The target is an Smr domain protein from Bacillota.

Target sequence: MNRKGGMTMIRYVTAQQVEIDIHEMKREQAKKYLERFLSSANGNVREVTVIHGFSGGTVLRDMVQKGLKHHRIKAKLRSFNPGITILELN

Starting antibody Fv, with the heavy chain (HC) and light chain (LC) each numbered sequentially: VH: QVQLVQSGAEVKKPGASVKVSCKASGYILKYATINWMRQAPGQGLEWMGWIALDSGLTTYADKFQGRVTFTLDTSISTAYMELSRLRSDDTAVYYCARGAPGLLLASLHYWGQGTLVTVSS VL: DVVMTQSPLSLPVTLGQPASISCRSSQSFEEDDDYTFLHWYLQKPGQSPQLLIYLVSRRASGVPDRFSGSGSGTDFTLKISRVEAEDVGVYYCMQVQNYRATFGQGTKLEIK

Here is the predicted structure of the unmutated complex.
Amino acid sequence: MNRKGGMTMIRYVTAQQVEIDIHEMKREQAKKYLERFLSSANGNVREVTVIHGFSGGTVLRDMVQKGLKHHRIKAKLRSFNPGITILELN
Amino acid sequence: QVQLVQSGAEVKKPGASVKVSCKASGYILKYATINWMRQAPGQGLEWMGWIALDSGLTTYADKFQGRVTFTLDTSISTAYMELSRLRSDDTAVYYCARGAPGLLLASLHYWGQGTLVTVSS
Amino acid sequence: DVVMTQSPLSLPVTLGQPASISCRSSQSFEEDDDYTFLHWYLQKPGQSPQLLIYLVSRRASGVPDRFSGSGSGTDFTLKISRVEAEDVGVYYCMQVQNYRATFGQGTKLEIK
């Protein structure tokens, strides 16, 4: 199984910090993927950086920032970079 | 440890351009932005804009739109700020800065040492 | 576009006494944002600025607990419970809204 960058869509930066790249996925596929990850994520995971992109439109960004709901999500942080959103987890 | 090292001081004449470099070392956070600020002598900090390391996307403060250009050379982990049509009131120390992972990403956690640009005839 | 107004601009303080710096934004932060991107920086004499407080009230690593931040909407405050000699410098608030930042004018803290 290959993805761009030679890795899966998930990368553990540390045991507590995860990057998830959804920028090539369709909105509904990406939403379900994120929900499944959040439901199964180790309790040690505190931060998820979602790479959703910007130049191809805002559909994924809007889904992550406004549409995505899950009990593990404590808060959502927008960075300077409009192509990512950070999820702070309980 | 993350460091941002800037190019040395410059003396320019009005009407010229200056290009300041900002070389990152240590952990590279590829979805961070490099922000540029300046500070005229005895004055406050002024945000000039940023460049996103992953895409090269730029945003410029309105005051500098049309005179400033940010670029990247990712092969040497270096960001550049070029300011054109220099005036004497562009005399300032120019800083680059970047966030840190997580909640610090939209902050300016790491700062370069500053680059003095003097514009005089 | 967003203007950040600090007061006072000059703050002479007796060593050991409290200090307070106000920062007001011309544009209120969005209600639906989980975080308020309002940060405080200290620039000590001859140095680059350093992050002091982020997200209104969170202390950066190594910042003493005598520093605290508070506020909401358009009004924000940095407090130093007991000023020490090492606190001398210029304090800046900075806002980030719509991926764009602006600094306040700065507050110069001096020991009198």

All structures and outcomes described here are computed predictions, and none is an experimental measurement.

## Step 1: HC A106

HC A106->S, in CDR-H3, leaves predicted affinity about the same. The alanine rests against target S79, whereas serine only grazes target R78, S79 and F80. The added hydroxyl appears to find no useful partner, and the starting design remains the incumbent, the best design so far.

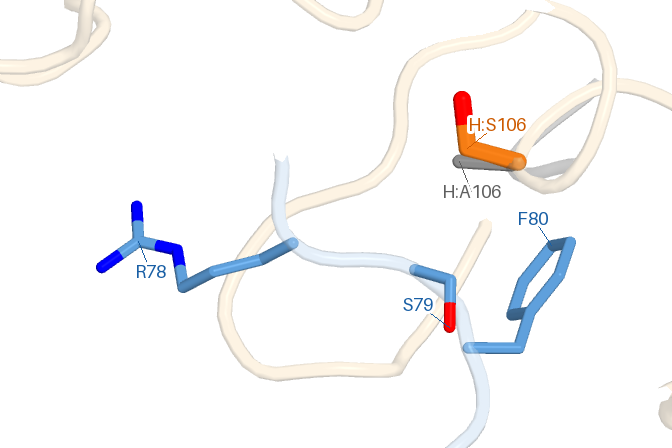
HC A106->S, with the old side chain in gray, the new one in orange and target R78, S79 and F80 in blue. Dashes in these pictures mark polar contacts in a single prediction; only those that persist from model to model count as bonds in the text.

## Step 2: HC Y27 and HC L57

With HC Y27->T in CDR-H1 and HC L57->V in CDR-H2, computed binding holds steady. The tyrosine brushes target V13 and E19, and the leucine lies against target F54 and P82. Neither smaller replacement keeps a lasting contact, which suggests that these interactions contribute little. The incumbent stays.

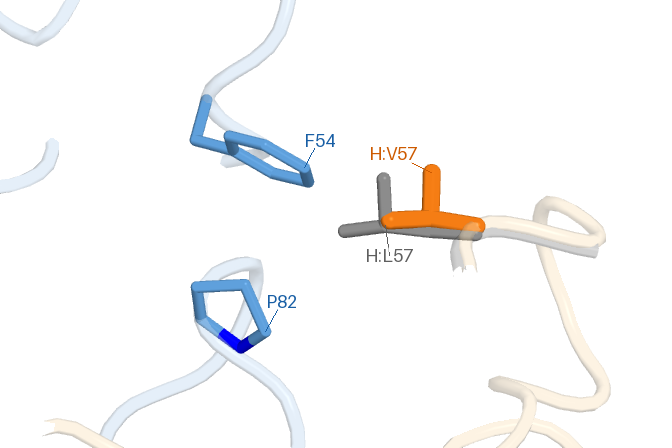
HC L57->V, shown with target F54 and P82.

## Step 3: HC L29 and LC V96

Combining HC L29->S in CDR-H1 with LC V96->L in CDR-L3 is predicted to boost binding. HC L29 has no stable contact, while the serine hydrogen-bonds to target E19. The longer LC L96 keeps the valine's contact with target F80 and also reaches S79.

Elsewhere, HC Y31 switches its hydrogen bond from target E19 to D21 and leaves target T49, and HC L105 leaves target S79. HC P101 gains packing against target V13 and a backbone hydrogen bond to Q17. Either a hydroxyl facing a carboxylate or fuller packing on the target loop could account for the gain. Both mutations enter the incumbent.

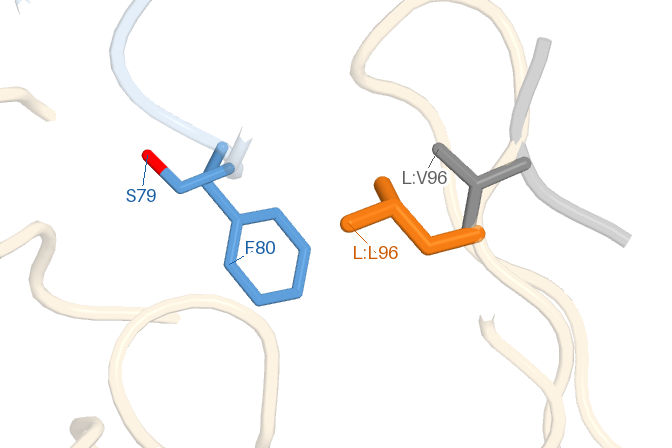
LC V96->L beside target S79 and F80.

## Step 4: HC T33

Predicted affinity is essentially unchanged by HC T33->V in CDR-H1. Valine resembles threonine in shape and sits against the same target residues, F80 and N81. Shape therefore seems to matter more here than the hydroxyl. The incumbent keeps threonine.

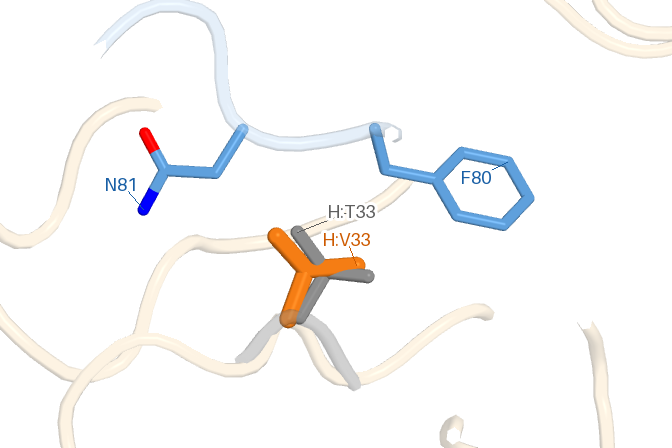
HC T33->V next to target F80 and N81.

## Step 5: HC P101 and LC D34

The variant carrying HC P101->L in CDR-H3 and LC D34->Q in CDR-L1 is level with the incumbent by the score. Leucine still meets target V13, but replaces the backbone hydrogen bond to target Q17 with packing. Glutamine, like aspartate, contacts target A75 and hydrogen-bonds to the backbone of K76, so this contact apparently needs no negative charge. HC Y31 loses its bond to target D21. Neither mutation is kept.

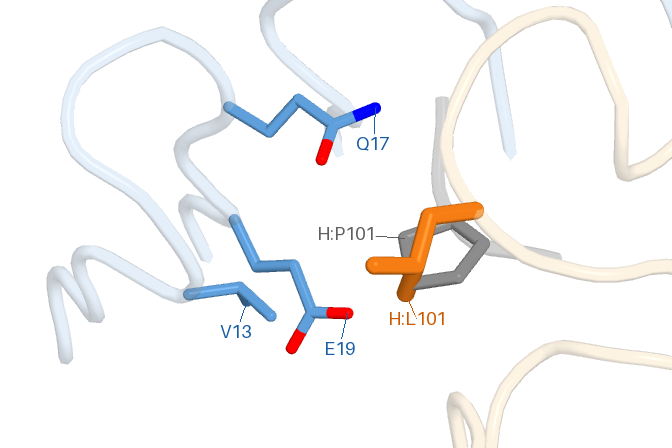
HC P101->L with target V13, Q17 and E19.

## Step 6: HC Y31

HC Y31->W, in CDR-H1, makes no appreciable difference to computed binding. Both aromatic residues lie against target I51 and I84 and form a backbone hydrogen bond to N81. Tryptophan trades the bond to target D21 for a bond and packing with E19. The site seems to accommodate either ring, and tyrosine stays.

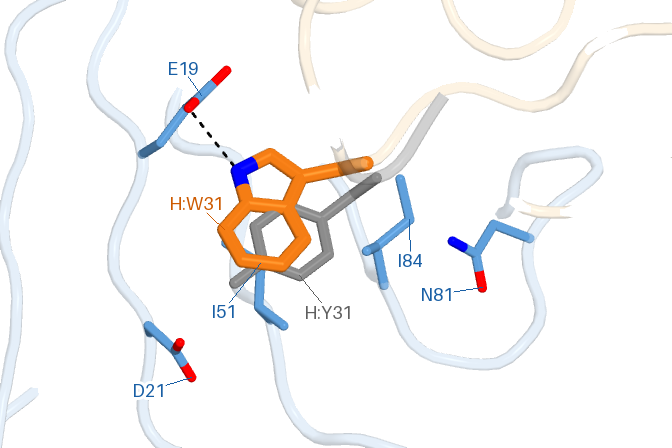
HC Y31->W among target E19, D21, I51, N81 and I84.

## Step 7: HC N35 and LC Y35

When HC N35->L in CDR-H1 accompanies LC Y35->I in CDR-L1, predicted affinity decreases. HC residue 35 contacts target F80 in either form. LC Y35 covers target A75, L77 and E88 and hydrogen-bonds to E88, but isoleucine retains only A75.

Other contacts also disappear: HC Y27 with target R11, HC Y31 with target D21 and HC T33 with target N81. LC Y99 gains contact with target R78. Losing the tyrosine's reach and hydroxyl is a plausible cause, although the HC mutation may contribute. The pair is discarded.

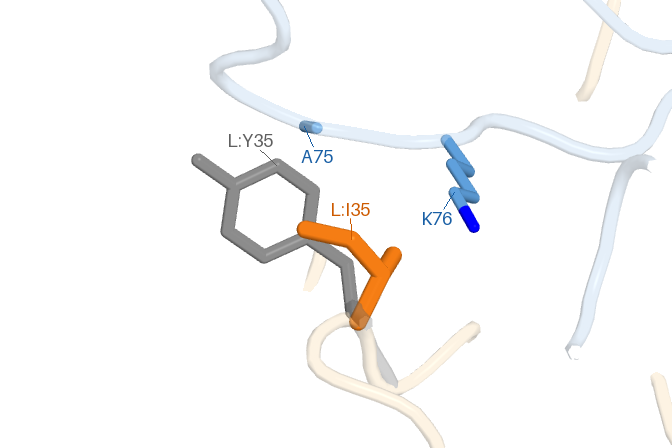
LC Y35->I near target A75 and K76, with the old binder superimposed on the new pose.

## Step 8: HC A106

HC A106->S, now made in the incumbent from step 3, again leaves computed binding about level. Packing against target S79 gives way to glancing contact with R78, S79 and F80, and HC Y31 loses its bond to target D21. Serine offers no advantage in either background and is not adopted.

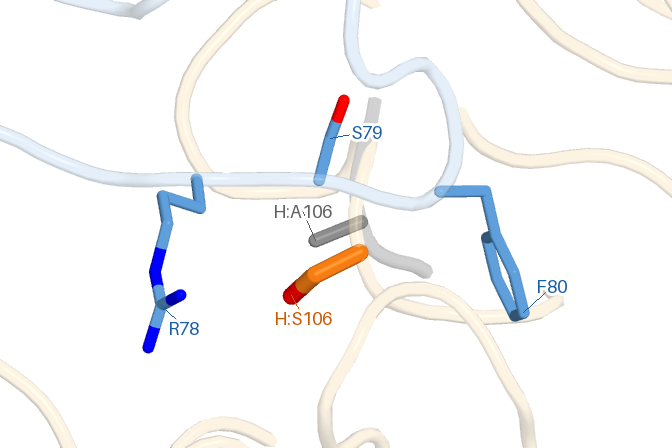
HC A106->S beside target R78, S79 and F80.

## Step 9: HC N35 and HC L57

HC N35->L in CDR-H1 plus HC L57->H in CDR-H2 gives a design that is inferior by the score. HC L35 preserves the contact with target F80, HC residue 57 shifts from target P82 to F54, and LC L96 loses target S79.

HC N35->L is shared with step 7, so the site beside target F80 may suit a polar amide better than leucine. That mutation is never tested alone, however, and the histidine could also be responsible. The incumbent stands.

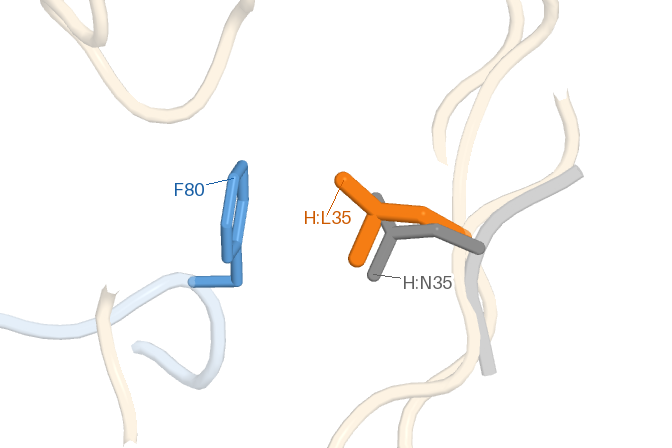
HC N35->L next to target F80.

## Step 10: LC R58

After LC R58->K in CDR-L2, predicted affinity is much as before. Arginine forms a salt bridge with target E88 but also sits near the like charge of target K74, while lysine makes no persistent contact. The salt bridge from LC E30 to target R78 is lost as well. Relief from repulsion may offset the lost attraction. Arginine is retained.

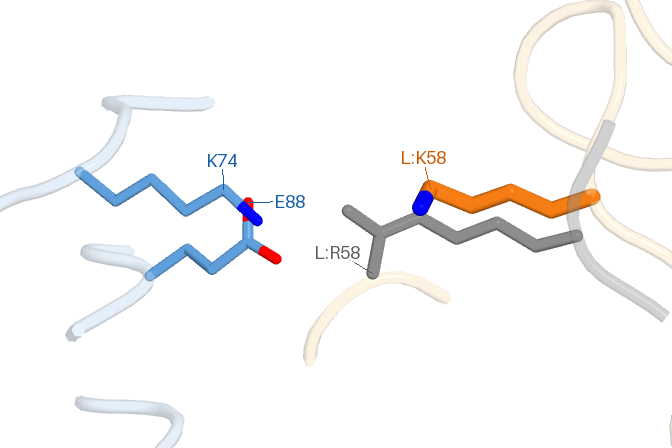
LC R58->K with target K74 and E88.

## Step 11: HC I28

With HC I28->T in CDR-H1, computed binding goes up. Neither residue engages the target steadily, and the only contact change is the loss of the bond between HC Y31 and target D21. The contacts do not explain this gain. Threonine joins the incumbent.

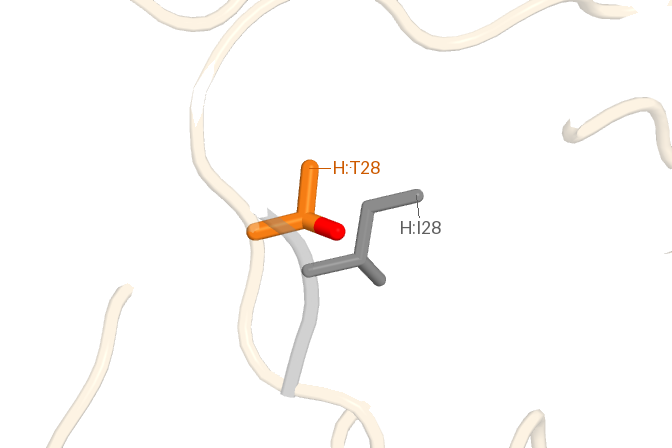
HC I28->T, with no target residue near enough to be drawn.

## Step 12: LC F37

LC F37->N, in CDR-L1, makes predicted affinity far higher. Phenylalanine lies against target L77 and R78, whereas asparagine hydrogen-bonds to the backbone of R78. New packing appears between HC A106 and target L77, and between LC Y35 and target K76.

The small amide probably satisfies an exposed backbone group at the end of the target strand, which a phenyl ring cannot do. Removing the ring may also let its neighbors settle closer. This single mutation is carried forward.

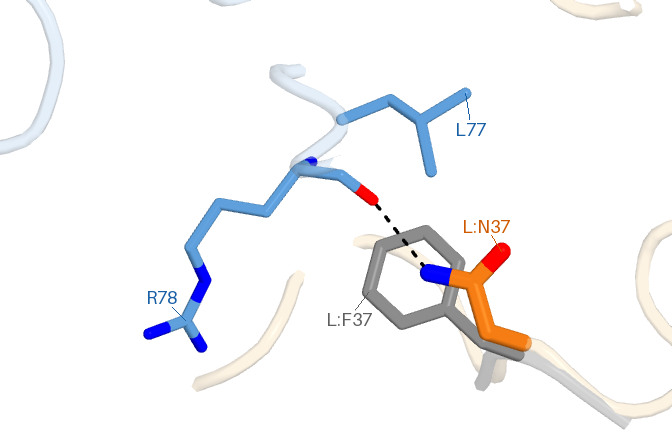
LC F37->N beside target L77 and R78.

## Step 13: LC Y99

LC Y99->F, in CDR-L3, ties with the incumbent by the score. Tyrosine hydrogen-bonds to target R61 and lies along F80, N81 and P82, while phenylalanine keeps only N81 and P82. The hydroxyl's link to the target helix thus appears dispensable. The mutation is not kept.

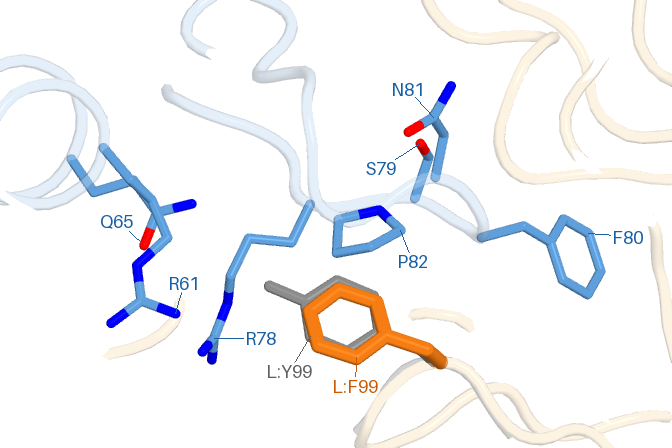
LC Y99->F with target R61, Q65 and the loop from R78 to P82.

## Step 14: HC T33 and HC L103

On pairing HC T33->S in CDR-H1 with HC L103->Y in CDR-H3, computed binding goes down sharply. Serine lacks threonine's methyl group and only skims target F80 and N81. Tyrosine keeps the leucine's contacts with target E47, L77 and E88, adding I86 and a hydrogen bond to E88.

LC Y35 leaves target K76, LC R58 moves away from target K74, and LC Y99 loses its bond to target R61. LC D33 and LC Y99 gain packing with target R78 and S79, respectively. A looser fit at target F80 or strain from the bulky ring might outweigh the added contacts, but the two cannot be separated. Both mutations are dropped.

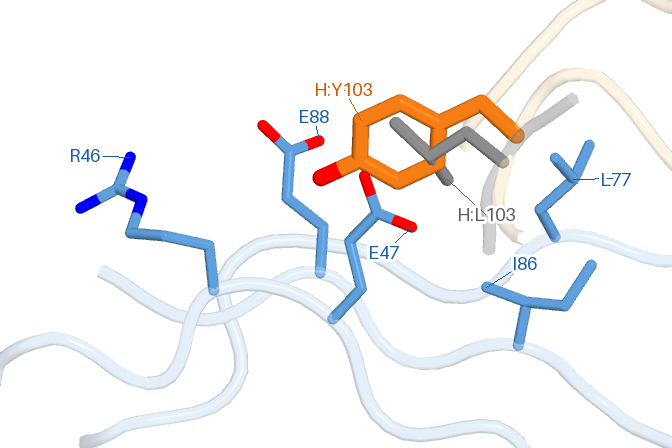
HC L103->Y among target R46, E47, L77, I86 and E88.

## Step 15: HC A106

HC A106->V, in CDR-H3, has little effect on predicted affinity. Valine touches target L77 and S79, as alanine does. HC L103 gains a backbone hydrogen bond to target E47 and LC Y99 reaches target R78, while LC Y35 loses target K76. Together with the serine variants, this suggests tolerance for several small side chains. Alanine stays.

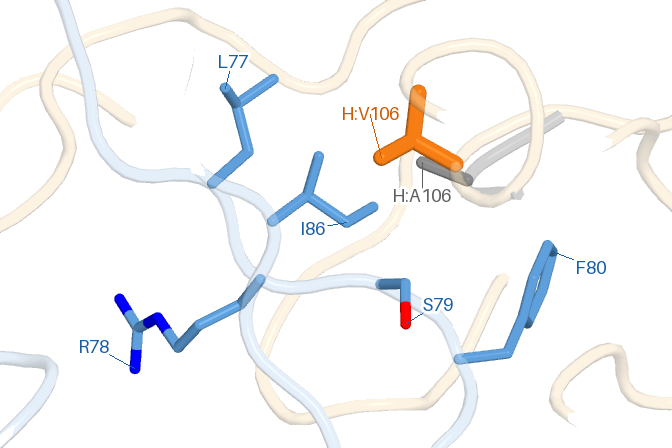
HC A106->V with target L77, R78, S79, F80 and I86.

## Step 16: HC S29 and HC S107

With HC S29->T in CDR-H1 and HC S107->V in CDR-H3, predicted affinity increases. Threonine preserves the hydrogen bond to target E19, and HC residue 107 only brushes target F80 before and after. HC L103 gains a backbone hydrogen bond to target E47, but that bond also appears in step 15 without a net benefit.

The contacts therefore explain little. The beta-branched side chains may steady their loops, though neither can be credited alone. Both enter the incumbent.

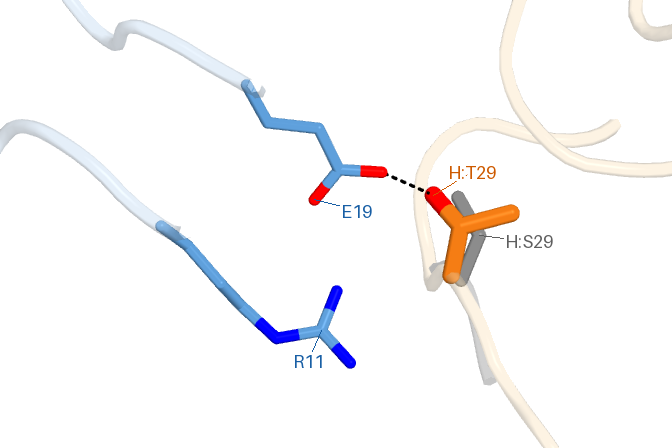
HC S29->T near target R11 and E19.

## Step 17: HC L103 and LC Y99

HC L103->D in CDR-H3, together with LC Y99->P in CDR-L3, is predicted to diminish binding greatly. Aspartate gives up the leucine's packing against target E47, L77 and E88 and its backbone hydrogen bond, remaining only in faint contact with E47. Proline loses the tyrosine's bond to target R61 and its packing along F80, N81 and P82. HC P101 also detaches from target V13 and Q17, and HC A106 from target L77.

A carboxylate is probably repelled by the target glutamates, and proline cannot replace an aromatic face. Either may drive the decline, and the incumbent is retained.

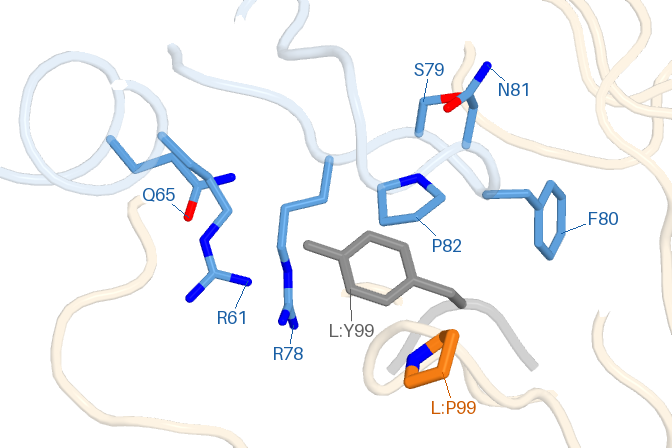
LC Y99->P with target R61, Q65 and the loop from R78 to P82.

## The final design

The best design is the incumbent from step 16, whose predicted affinity is far higher than that of the start and whose interface is modelled with confidence. It carries HC I28->T, HC L29->T (by way of serine), HC S107->V, LC F37->N and LC V96->L.

Final sequence: VH: QVQLVQSGAEVKKPGASVKVSCKASGYTTKYATINWMRQAPGQGLEWMGWIALDSGLTTYADKFQGRVTFTLDTSISTAYMELSRLRSDDTAVYYCARGAPGLLLAVLHYWGQGTLVTVSS VL: DVVMTQSPLSLPVTLGQPASISCRSSQSFEEDDDYTNLHWYLQKPGQSPQLLIYLVSRRASGVPDRFSGSGSGTDFTLKISRVEAEDVGVYYCMQLQNYRATFGQGTKLEIK

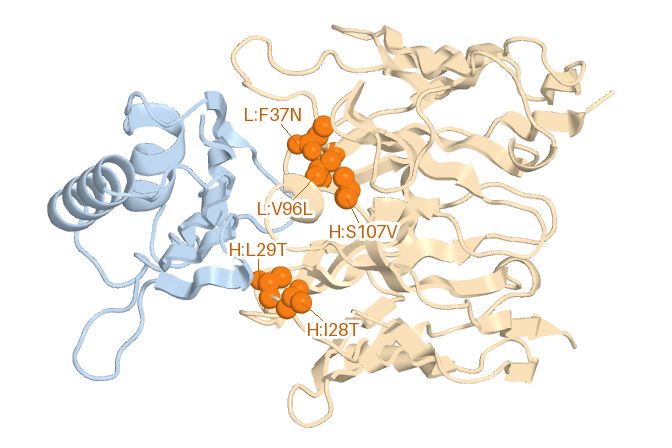
The final complex, with the target in pale blue, the binder in pale orange and side chains that differ from the start as orange spheres.

## What the predictions favor

The modelled interface centers on the target loop from R78 to P82. Target F80 is surrounded by HC T33, N35, W50 and L108 and by LC L96, Y99 and A101, a largely nonpolar and aromatic enclosure. Target R78 takes polar partners: LC E30 and D33 pair with its charge, and LC N37 bonds to its backbone. A small amide in place of a phenyl ring at LC 37 is the strongest preference traced to a single mutation.

Along the target strands, the predictions favor designs with a small hydroxyl residue at HC 29 for target E19, an aromatic ring at HC 31 over target I51 and I84, and leucine at HC 103 and tyrosine at LC 35 near target L77 and E88. Threonine is preferred to isoleucine at HC 28 despite making no steady contact. Support for the choices at HC 29, 103 and 107 and LC 35 and 96 comes only from paired mutations.

There is latitude for valine at HC 33, tryptophan at HC 31, serine or valine at HC 106 and phenylalanine at LC 99. The changes to avoid, each seen only in an unfavorable pair, are aspartate or tyrosine at HC 103, serine at HC 33, leucine at HC 35, histidine at HC 57, isoleucine at LC 35 and proline at LC 99. Overall, the predictions favor close packing around target F80 and L77, with polar partners for target E19 and the backbone of R78.